The target is a STAS domain-containing protein from Gammaproteobacteria, possibly one domain of a longer chain. The binder is an antibody Fv, made of a VH and a VL chain, and residues are numbered sequentially along each chain.

Target sequence: MFGNEWMTTHMAESITYQLEKFSDISKAESLHEKLESYLNDGVNVSIDASQVERIDTSAMQILLSLFATMEKQHMQYSISNPSEPFVKAASLLGVSEFLKLQH

Starting design: VH: EVQLVESGGGLVQPGGSLRLSCAASGFTVEYNAIHWVRQAPGKGLEWIGEIRVNFGSTNVHEKFKDRFTISVDKAKNSAYLQMNSLRAEDTAVYYCTRYVRDQDTGELIPVWGQGTLVTVSS VL: DIQLTQSPSSLSASVGDRVTITCRASESVKGGNRDKLQWYQQKPGKAPKLLIYAASKLQSGVPSRFSGSGSGTDFTLTISSLQPEDFATYYCQQLKYPVTFGQGTKLEIK

Here is the predicted structure of the unmutated complex.
Amino acid sequence: MFGNEWMTTHMAESITYQLEKFSDISKAESLHEKLESYLNDGVNVSIDASQVERIDTSAMQILLSLFATMEKQHMQYSISNPSEPFVKAASLLGVSEFLKLQH
Amino acid sequence: EVQLVESGGGLVQPGGSLRLSCAASGFTVEYNAIHWVRQAPGKGLEWIGEIRVNFGSTNVHEKFKDRFTISVDKAKNSAYLQMNSLRAEDTAVYYCTRYVRDQDTGELIPVWGQGTLVTVSS
Amino acid sequence: DIQLTQSPSSLSASVGDRVTITCRASESVKGGNRDKLQWYQQKPGKAPKLLIYAASKLQSGVPSRFSGSGSGTDFTLTISSLQPEDFATYYCQQLKYPVTFGQGTKLEIK
């Protein structure tokens, strides 16, 4: 039953992508293009959110869209060392559990 | 700039234990998967396993799971391969490696250490 | 486990020859939209050196005489004009779990 669903979760390649201090709409196109390329290449993604001082809804929506697709394809994703502003933004949008944020 | 350096190899008797170290520089092991690969004298390459601290996962091949464990010490920026119940067929050069894509270009940039020799002999 | 079988296991060739080495996988090595298949060169006493990744993409700094082709389960490494420094053992590798390597192809120049 689950044989084909395991293929994408069994990839050895990964990357840690560091978000900039300001992850806003002016940076959203570049972020989307870079992360989509890793998804298309079958690469697991960890987002380093430690430097984030401000993240707006557009950047957060790109992360949500990426991780939703990765979930459907059974790929690994994570948010590492989320800053307080990042956690607050995720909480306001009600997506902390989906992003697997830890306390 | 980016380097992996293996150490801790040597001569050990069958049934013994040995801990190999993989010291990283130029990047952090917390954010990069570290793999262990070995090569017996005159033989091919064999993957042992990997650890991904950021994903909270460790993957060790079924062949080795009962005897080998992979761990990380973030403070020393190092990965380790603990080998127990060693056998003659475990004699090999052990490499640590990283299979990481360049964040900007997407190019696969592997890093291999120089290797450390483990000899298991009676 | 995905088995990778290389052919031939060894060969001898002269400088200037075109050389092909094949790698056959027991099942698909695709992850996402890519064949997760690499080619390495290894000289005695040295760690493997990456030549080709994602089946056909040439690593930076690798001479253009090296090329890779194939998809799915059947892959080929080609050296278009063999040079003296190309004697080595060549390995294919796939990056689905568990990661596996081909058994190697020893290329002797002469």

All structures here are computed models, and every reported effect rests on how a structure prediction model scores the interface, not on a measurement.

In the starting model, VH Phe55 lies against target Ser14, Asn44, Val45, Ser46, Gln76 and Tyr77. Charged pairs surround it: VH Arg101 with target Glu13 and Asp41, VH Asp104 with Lys34, VL Arg34 with Asp41, and VL Lys36 with Glu13. VH Arg52 reaches the target backbone at Met11 and Ala12, while VL Leu95, Lys96 and Tyr97 line the stretch from His10 to Glu13.

### Design 1: VH Tyr99→Phe, VL Lys96→Val

The double mutant VH Tyr99→Phe, VL Lys96→Val is predicted to be affinity-enhancing, and both changes carry forward. Residue 99, in CDR-H3, only grazes target Glu13 and Ser14 before and after. In CDR-L3, Val96 still covers Met11, and its backbone now hydrogen-bonds with that of Ala12. A plausible reason is that an uncharged side chain suits Met11 better than lysine, though the two changes are not separated.

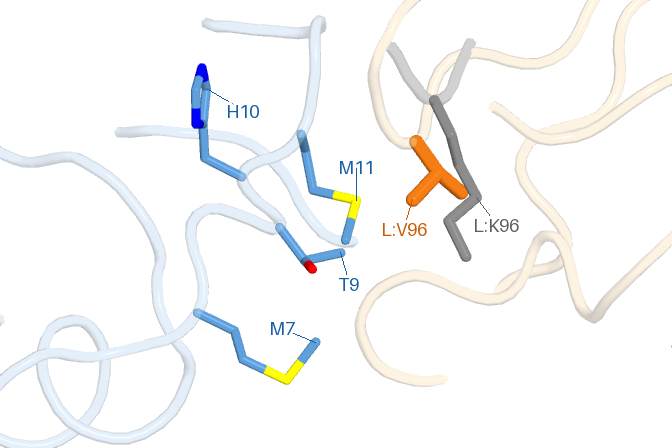
VL Lys96→Val beside target Met7, Thr9, His10 and Met11, with the old side chain gray, the new one orange and the target blue. Throughout, dashed lines are the polar contacts of just the one model drawn; only those that persist from model to model count as bonds in the text.

### Design 2: VL Asn33→Lys, VL Leu95→Asn

Against the parent sequence, the VL Asn33→Lys, Leu95→Asn variant roughly ties on predicted affinity, so neither change is kept. Lys33, in CDR-L1, keeps its backbone pairing and packing with target Asn40 but loses the side-chain hydrogen bond. Asn95, in CDR-L3, stays against Ala12 and Glu13 and adds a hydrogen bond to Glu13. Gains and losses may simply offset.

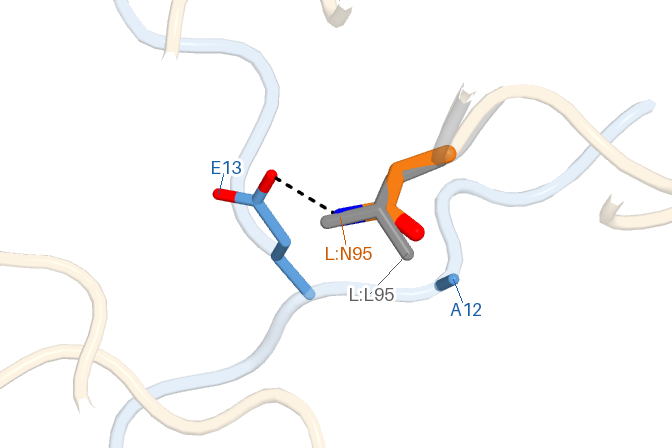
VL Leu95→Asn beside target Ala12 and Glu13.

### Design 3: VH Ser57→Arg, VL Gly32→Arg

VH Ser57→Arg with VL Gly32→Arg is probably a much worse binder by prediction, and the parent sequence stands. In CDR-H2, Ser57 hydrogen-bonds to target Gln76, whereas Arg57 only rests against it. In CDR-L1, Gly32 has little contact, while Arg32 reaches the Leu39 backbone, Asn40 and Gln73. The added contacts do not explain the drop; two bulky, charged side chains may cost more than they return.

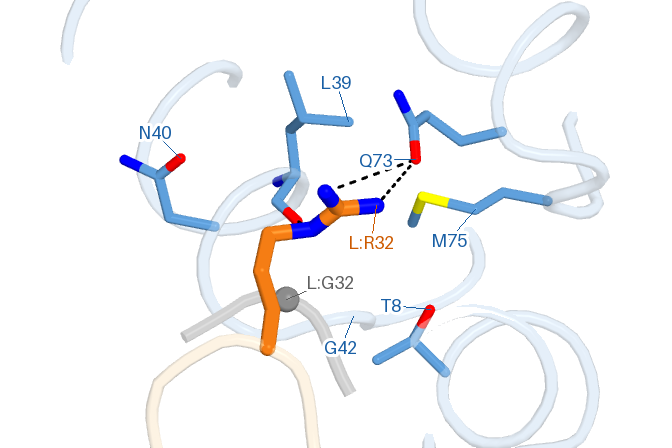
VL Gly32→Arg near target Thr8, Leu39, Asn40, Gly42, Gln73 and Met75.

### Design 4: VH Phe55→Tyr, VL Lys36→Arg

Predicted binding to the target after VH Phe55→Tyr and VL Lys36→Arg is strongly reduced, tentatively, and both are dropped. In the parent sequence, Phe55 fills the CDR-H2 contact with Ser14, Val45 and Tyr77, and VL Lys36 pairs with Glu13 and reaches the backbone of Asp41 and Gly42. The model does not place the variant reliably, so its new contacts cannot be read. The extra hydroxyl of tyrosine may sit poorly where phenylalanine was, but the arginine could also be responsible.

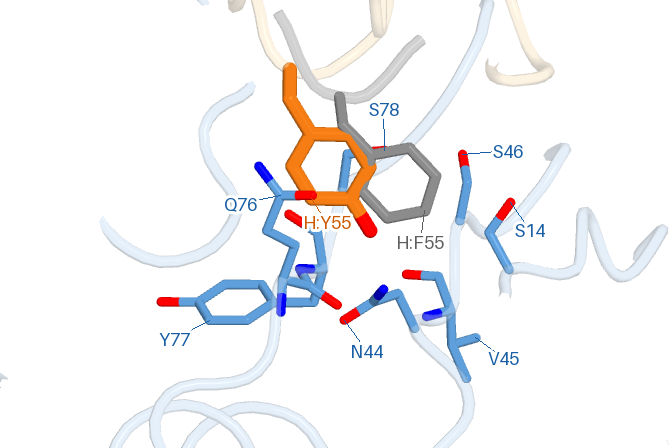
VH Phe55→Tyr, laid onto the earlier design's pose, near target Ser14, Asn44, Val45, Ser46, Gln76, Tyr77 and Ser78.

### Design 5: VL Gly31→Glu, VL Asn33→Ile

The VL Gly31→Glu, Asn33→Ile mutant is predicted to be strongly affinity-reducing, and the parent sequence is unchanged. Gly31 lies lightly along target Met11, Asn40, Asp41 and Gly42. Asn33 bonds to Asn40 through both backbone and side chain. The variant has no dependable placement. Isoleucine cannot supply the side-chain hydrogen bond, and glutamate brings bulk and negative charge near Asp41; either could contribute.

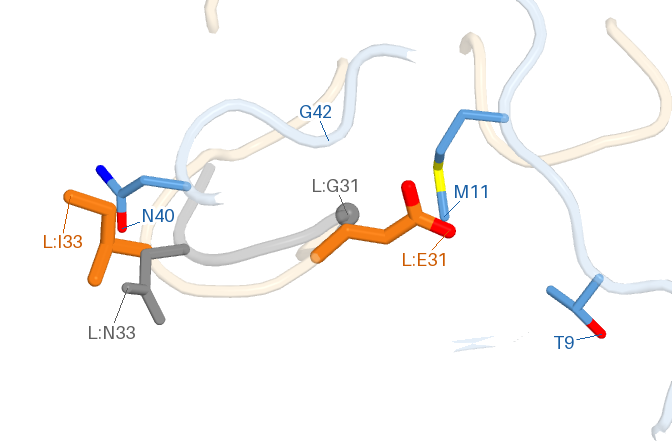
VL Gly31→Glu and Asn33→Ile, laid onto the earlier design's pose, near target Thr9, Met11, Asn40 and Gly42.

### Design 6: VL Gly31→Leu

Against the parent sequence, the VL Gly31→Leu variant loses heavily on predicted affinity and is set aside. This change stands alone, so the effect belongs to position 31. Glycine has only light contact with Met11, Asn40, Asp41 and Gly42, and the leucine variant is not placed reliably. The likeliest reading is that this tight spot lacks room for a large side chain.

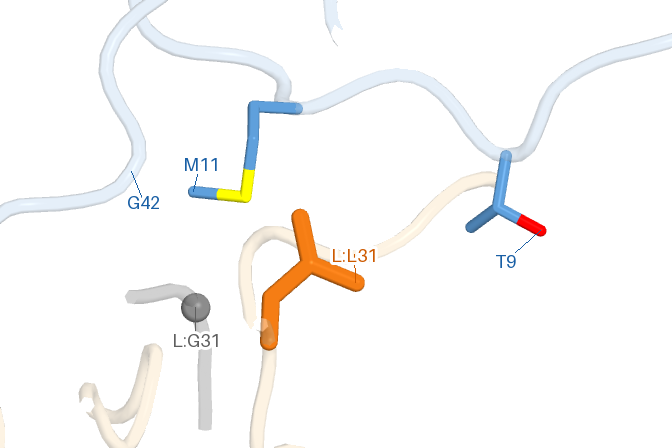
VL Gly31→Leu near target Thr9, Met11 and Gly42.

### Design 7: VH Val100→Gly

VH Val100→Gly is probably a better binder by prediction, and it joins the parent sequence. Val100, in CDR-H3, only skims target Ser14, and Gly100 has no lasting contact at all. Elsewhere, VH Tyr31 gains a hydrogen bond to Asp48 but no longer packs against Asn81. The contacts do not clearly explain the gain; glycine may let the loop settle more easily.

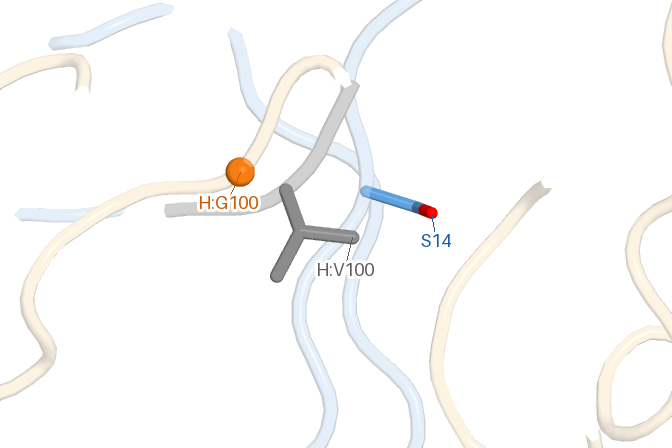
VH Val100→Gly near target Ser14.

### Design 8: VH Arg52→Tyr, VL Pro98→Leu

Predicted binding to the target after VH Arg52→Tyr and VL Pro98→Leu is strongly reduced, tentatively, and neither is kept. The Arg52 side chain bonds to the Met11 backbone and to Gln76; Tyr52 instead rests on Ser14 and bonds to Thr16. VL Pro98 sits against Trp6, while Leu98 only skims His10 and Ala12. Losing arginine's long, polar reach is a likely cost, but the proline change is mixed in.

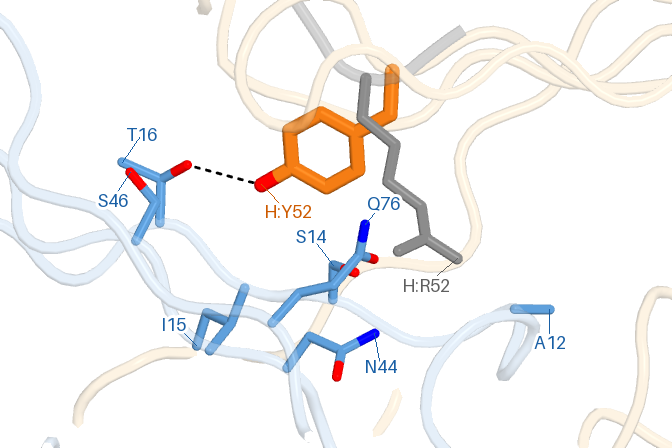
VH Arg52→Tyr near target Ala12, Ser14, Ile15, Thr16, Asn44, Ser46 and Gln76.

### Design 9: VH Phe55→Gly, VL Gly31→Ala

The VH Phe55→Gly, VL Gly31→Ala mutant is predicted to be strongly affinity-reducing, and the parent sequence stands. Phe55 covers target residues from Ser14 to Tyr77; Gly55 has no stable contact. VL Ala31 now touches Met11, and the whole antibody sits differently on the target. Removing the aromatic ring probably leaves a hole in the interface, though the alanine may add to the loss.

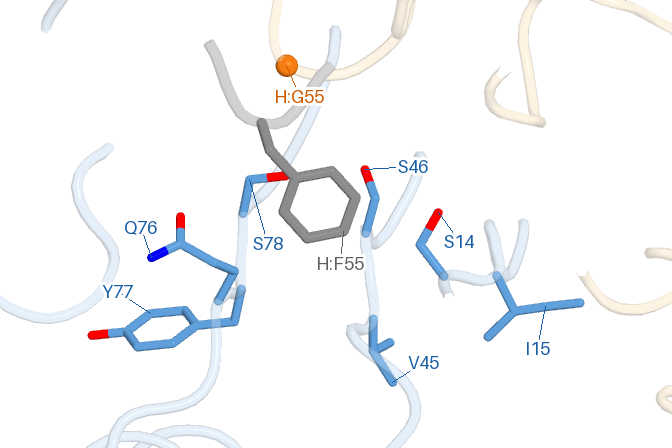
VH Phe55→Gly near target Ser14, Ile15, Val45, Ser46, Gln76, Tyr77 and Ser78.

### Design 10: VH Phe55→Tyr, VL Asn33→Arg

Against the parent sequence, the VH Phe55→Tyr, VL Asn33→Arg variant loses by a wide margin on predicted affinity, and both changes are dropped. Of Phe55's broad contact, Tyr55 keeps only Gln76, and neighboring VH Asn54 loses its bonds to Ser46 and Ser78. VL Arg33 keeps its backbone pairing and packing with Asn40 but not the side-chain bond. Tyrosine's added polarity may disfavor the old packing, but the shares of blame are unknown.

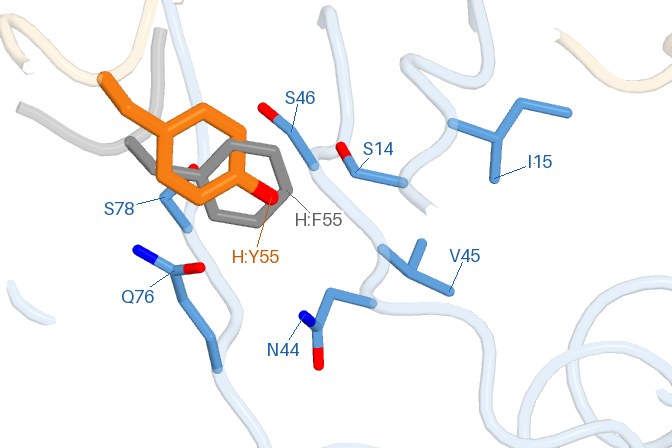
VH Phe55→Tyr near target Ser14, Ile15, Asn44, Val45, Ser46, Gln76 and Ser78.

### Design 11: VH Tyr31→Leu, VH Gly106→Asn

VH Tyr31→Leu with Gly106→Asn is probably a better binder by prediction, and both changes enter the parent sequence. Leu31, in CDR-H1, keeps its backbone bond and packing with Thr16 but gives up Asp48 and Asn81. In CDR-H3, Gly106 merely brushes Asp41, while Asn106 bonds to Asp41 and the Ser37 backbone and lies against Tyr38. The new polar side chain may outweigh what Tyr31 loses, but the pair is untested separately.

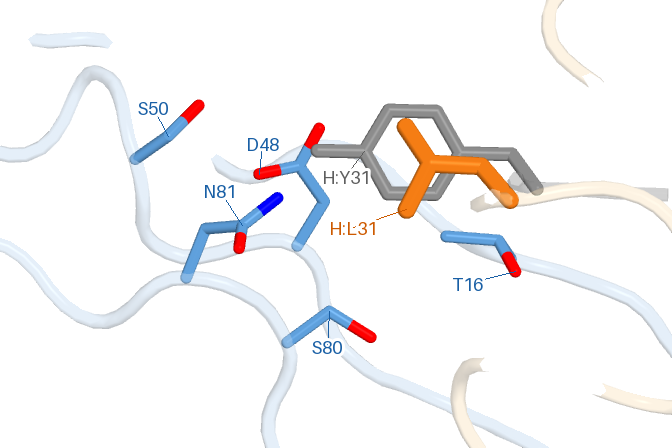
VH Tyr31→Leu near target Thr16, Asp48, Ser50, Ser80 and Asn81.

### Design 12: VH Phe99→Asn, VL Gly31→Glu

Predicted binding to the target after VH Phe99→Asn and VL Gly31→Glu is strongly reduced, tentatively, and the parent sequence stays. Both positions touch the target only lightly before and after, yet the antibody settles in a different position. VH Arg101 loses its salt bridge with Asp41, and VL Leu95 loses its backbone pairing with Ala12. Glu31's bulk may again be poorly accommodated, but Asn99 cannot be excluded.

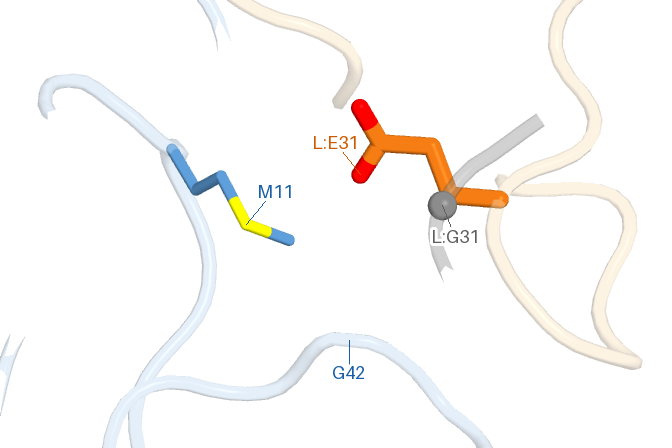
VL Gly31→Glu near target Met11 and Gly42.

### Design 13: VH Glu30→His, VL Tyr97→Trp

The VH Glu30→His, VL Tyr97→Trp mutant is predicted to be roughly affinity-neutral, so the parent sequence is kept. Residue 30, in CDR-H1, has only a light touch on Asn81 either way. VL Tyr97 covers His10, Met11 and Ala12; Trp97 keeps His10 and Ala12. One large aromatic side chain probably does much the same job here as the other.

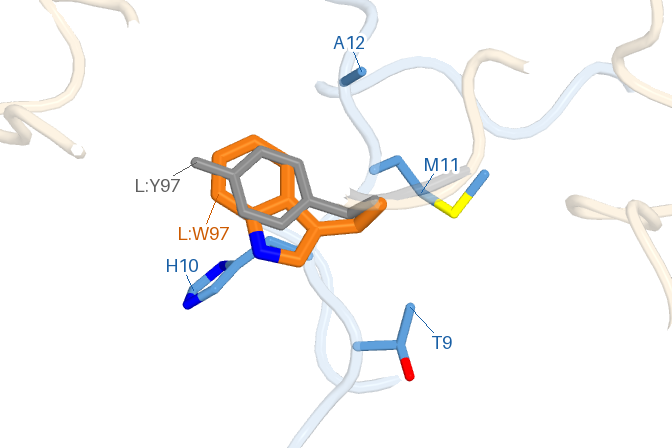
VL Tyr97→Trp near target Thr9, His10, Met11 and Ala12.

### Design 14: VH Arg52→Asn

Against the parent sequence, the VH Arg52→Asn variant loses on predicted affinity and is not kept. With no other change present, the loss is tied to position 52. Arginine's side-chain bonds to the Met11 backbone and Gln76 give way to one with Ser14. Asparagine is polar but short, which probably explains why it cannot replace both.

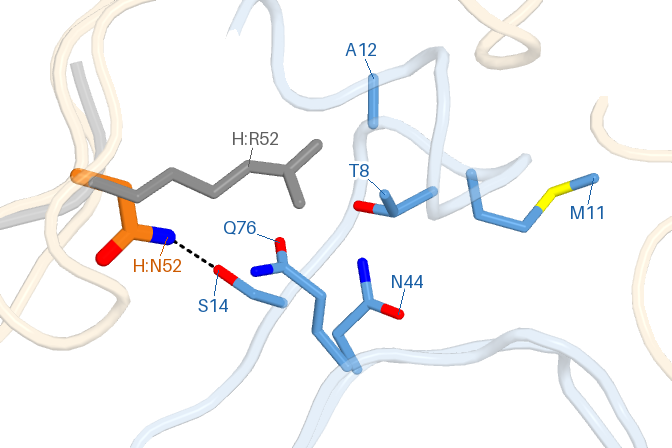
VH Arg52→Asn near target Thr8, Met11, Ala12, Ser14, Asn44 and Gln76.

### Design 15: VL Tyr97→Phe

VL Tyr97→Phe is probably a nearly neutral change by prediction, and the parent sequence stays as it is. Phe97 still covers His10, adds Trp6 and a backbone pairing with His10, and gives up Met11 and Ala12. The hydroxyl appears dispensable, presumably because the aromatic ring does most of the work.

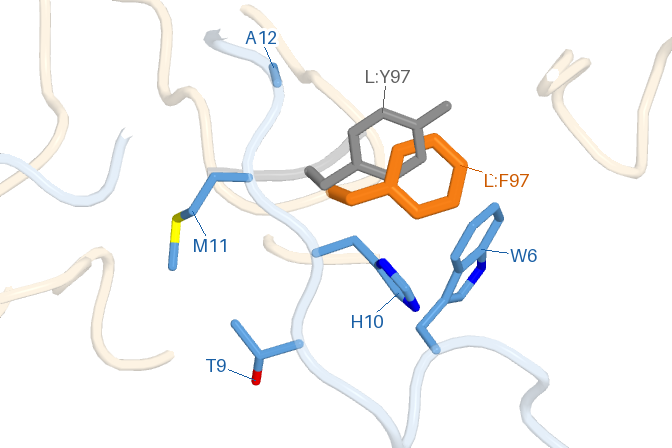
VL Tyr97→Phe near target Trp6, Thr9, His10, Met11 and Ala12.

### Design 16: VH Arg52→Tyr, VH Gln103→Pro

Predicted binding to the target after VH Arg52→Tyr and Gln103→Pro is strongly reduced, tentatively, and both are dropped. Tyr52 rests on Ser14 without arginine's bonds to Met11 and Gln76. Pro103, in CDR-H3, keeps the backbone bond to Tyr38 but exchanges Tyr17 for Ile15 and loses the side-chain bond to the Gln18 backbone. Both changes remove polar side-chain contacts, a likely cost that cannot be divided between them.

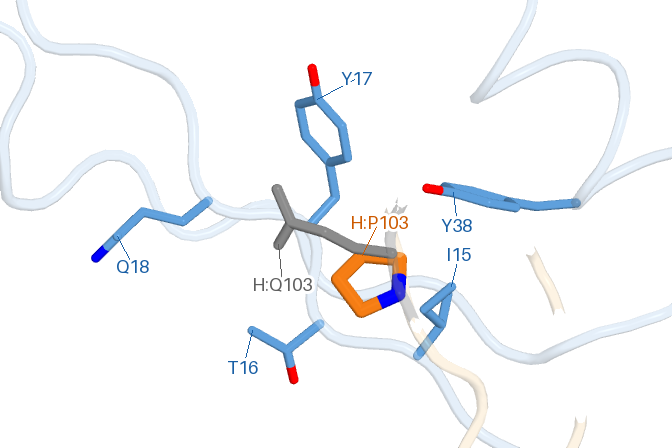
VH Gln103→Pro near target Ile15, Thr16, Tyr17, Gln18 and Tyr38.

### Design 17: VL Leu95→Met

The VL Leu95→Met mutant is predicted to be about affinity-neutral, and the parent sequence does not change. Met95 stays against Glu13 but loses its packing and backbone pairing with Ala12. Meanwhile, VH Arg52 gains a bond to the Ala12 backbone, which may compensate.

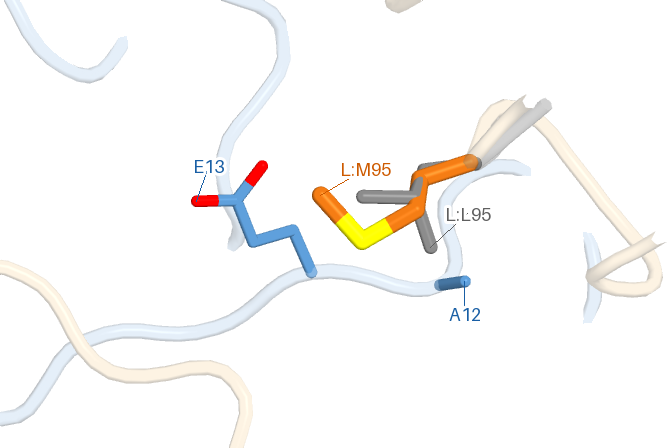
VL Leu95→Met near target Ala12 and Glu13.

### The final sequence

The best design overall is design 11. It carries VH Tyr31→Leu, Tyr99→Phe, Val100→Gly and Gly106→Asn, plus VL Lys96→Val, and its predicted improvement over the start is large.

Final design: VH: EVQLVESGGGLVQPGGSLRLSCAASGFTVELNAIHWVRQAPGKGLEWIGEIRVNFGSTNVHEKFKDRFTISVDKAKNSAYLQMNSLRAEDTAVYYCTRFGRDQDTNELIPVWGQGTLVTVSS VL: DIQLTQSPSSLSASVGDRVTITCRASESVKGGNRDKLQWYQQKPGKAPKLLIYAASKLQSGVPSRFSGSGSGTDFTLTISSLQPEDFATYYCQQLVYPVTFGQGTKLEIK

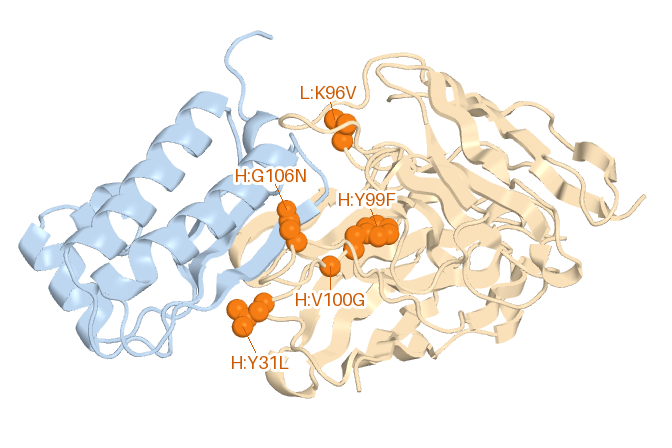
The whole final complex, with the target pale blue, the binder pale orange and the side chains that differ from the start as orange spheres.

### What this target wants from a binder

The predictions favor an aromatic, nonpolar side chain at VH 55, against target Ser14, Val45 and Tyr77. Tyrosine and glycine both fare far worse there, though always alongside another change. VH 52 favors a long, polar side chain that reaches the Met11 backbone and Gln76: asparagine alone is worse, and tyrosine does badly in both of its combinations.

VL 31 is best left as glycine. Leucine alone is strongly unfavorable, and glutamate and alanine also appear only in losing combinations. VL 97 accepts any of the large aromatics tried, and VL 95 tolerates methionine and, in combination, asparagine. VL 33 is less clear: lysine is tolerated in one pair, while isoleucine and arginine appear in poor ones.

Opposite charges matter in the model: basic VH Arg101, VL Arg34 and VL Lys36 face target Glu13 and Asp41, and acidic VH Asp104 faces Lys34. They are sensible to keep, though only Lys36 is varied, and never alone. Small or polar CDR-H3 residues at VH 100 and 106 and a nonpolar VL 96 accompany gains, but only the glycine at VH 100 is isolated. The main things to avoid are bulk at VL 31, loss of the ring at VH 55 and a shortened side chain at VH 52.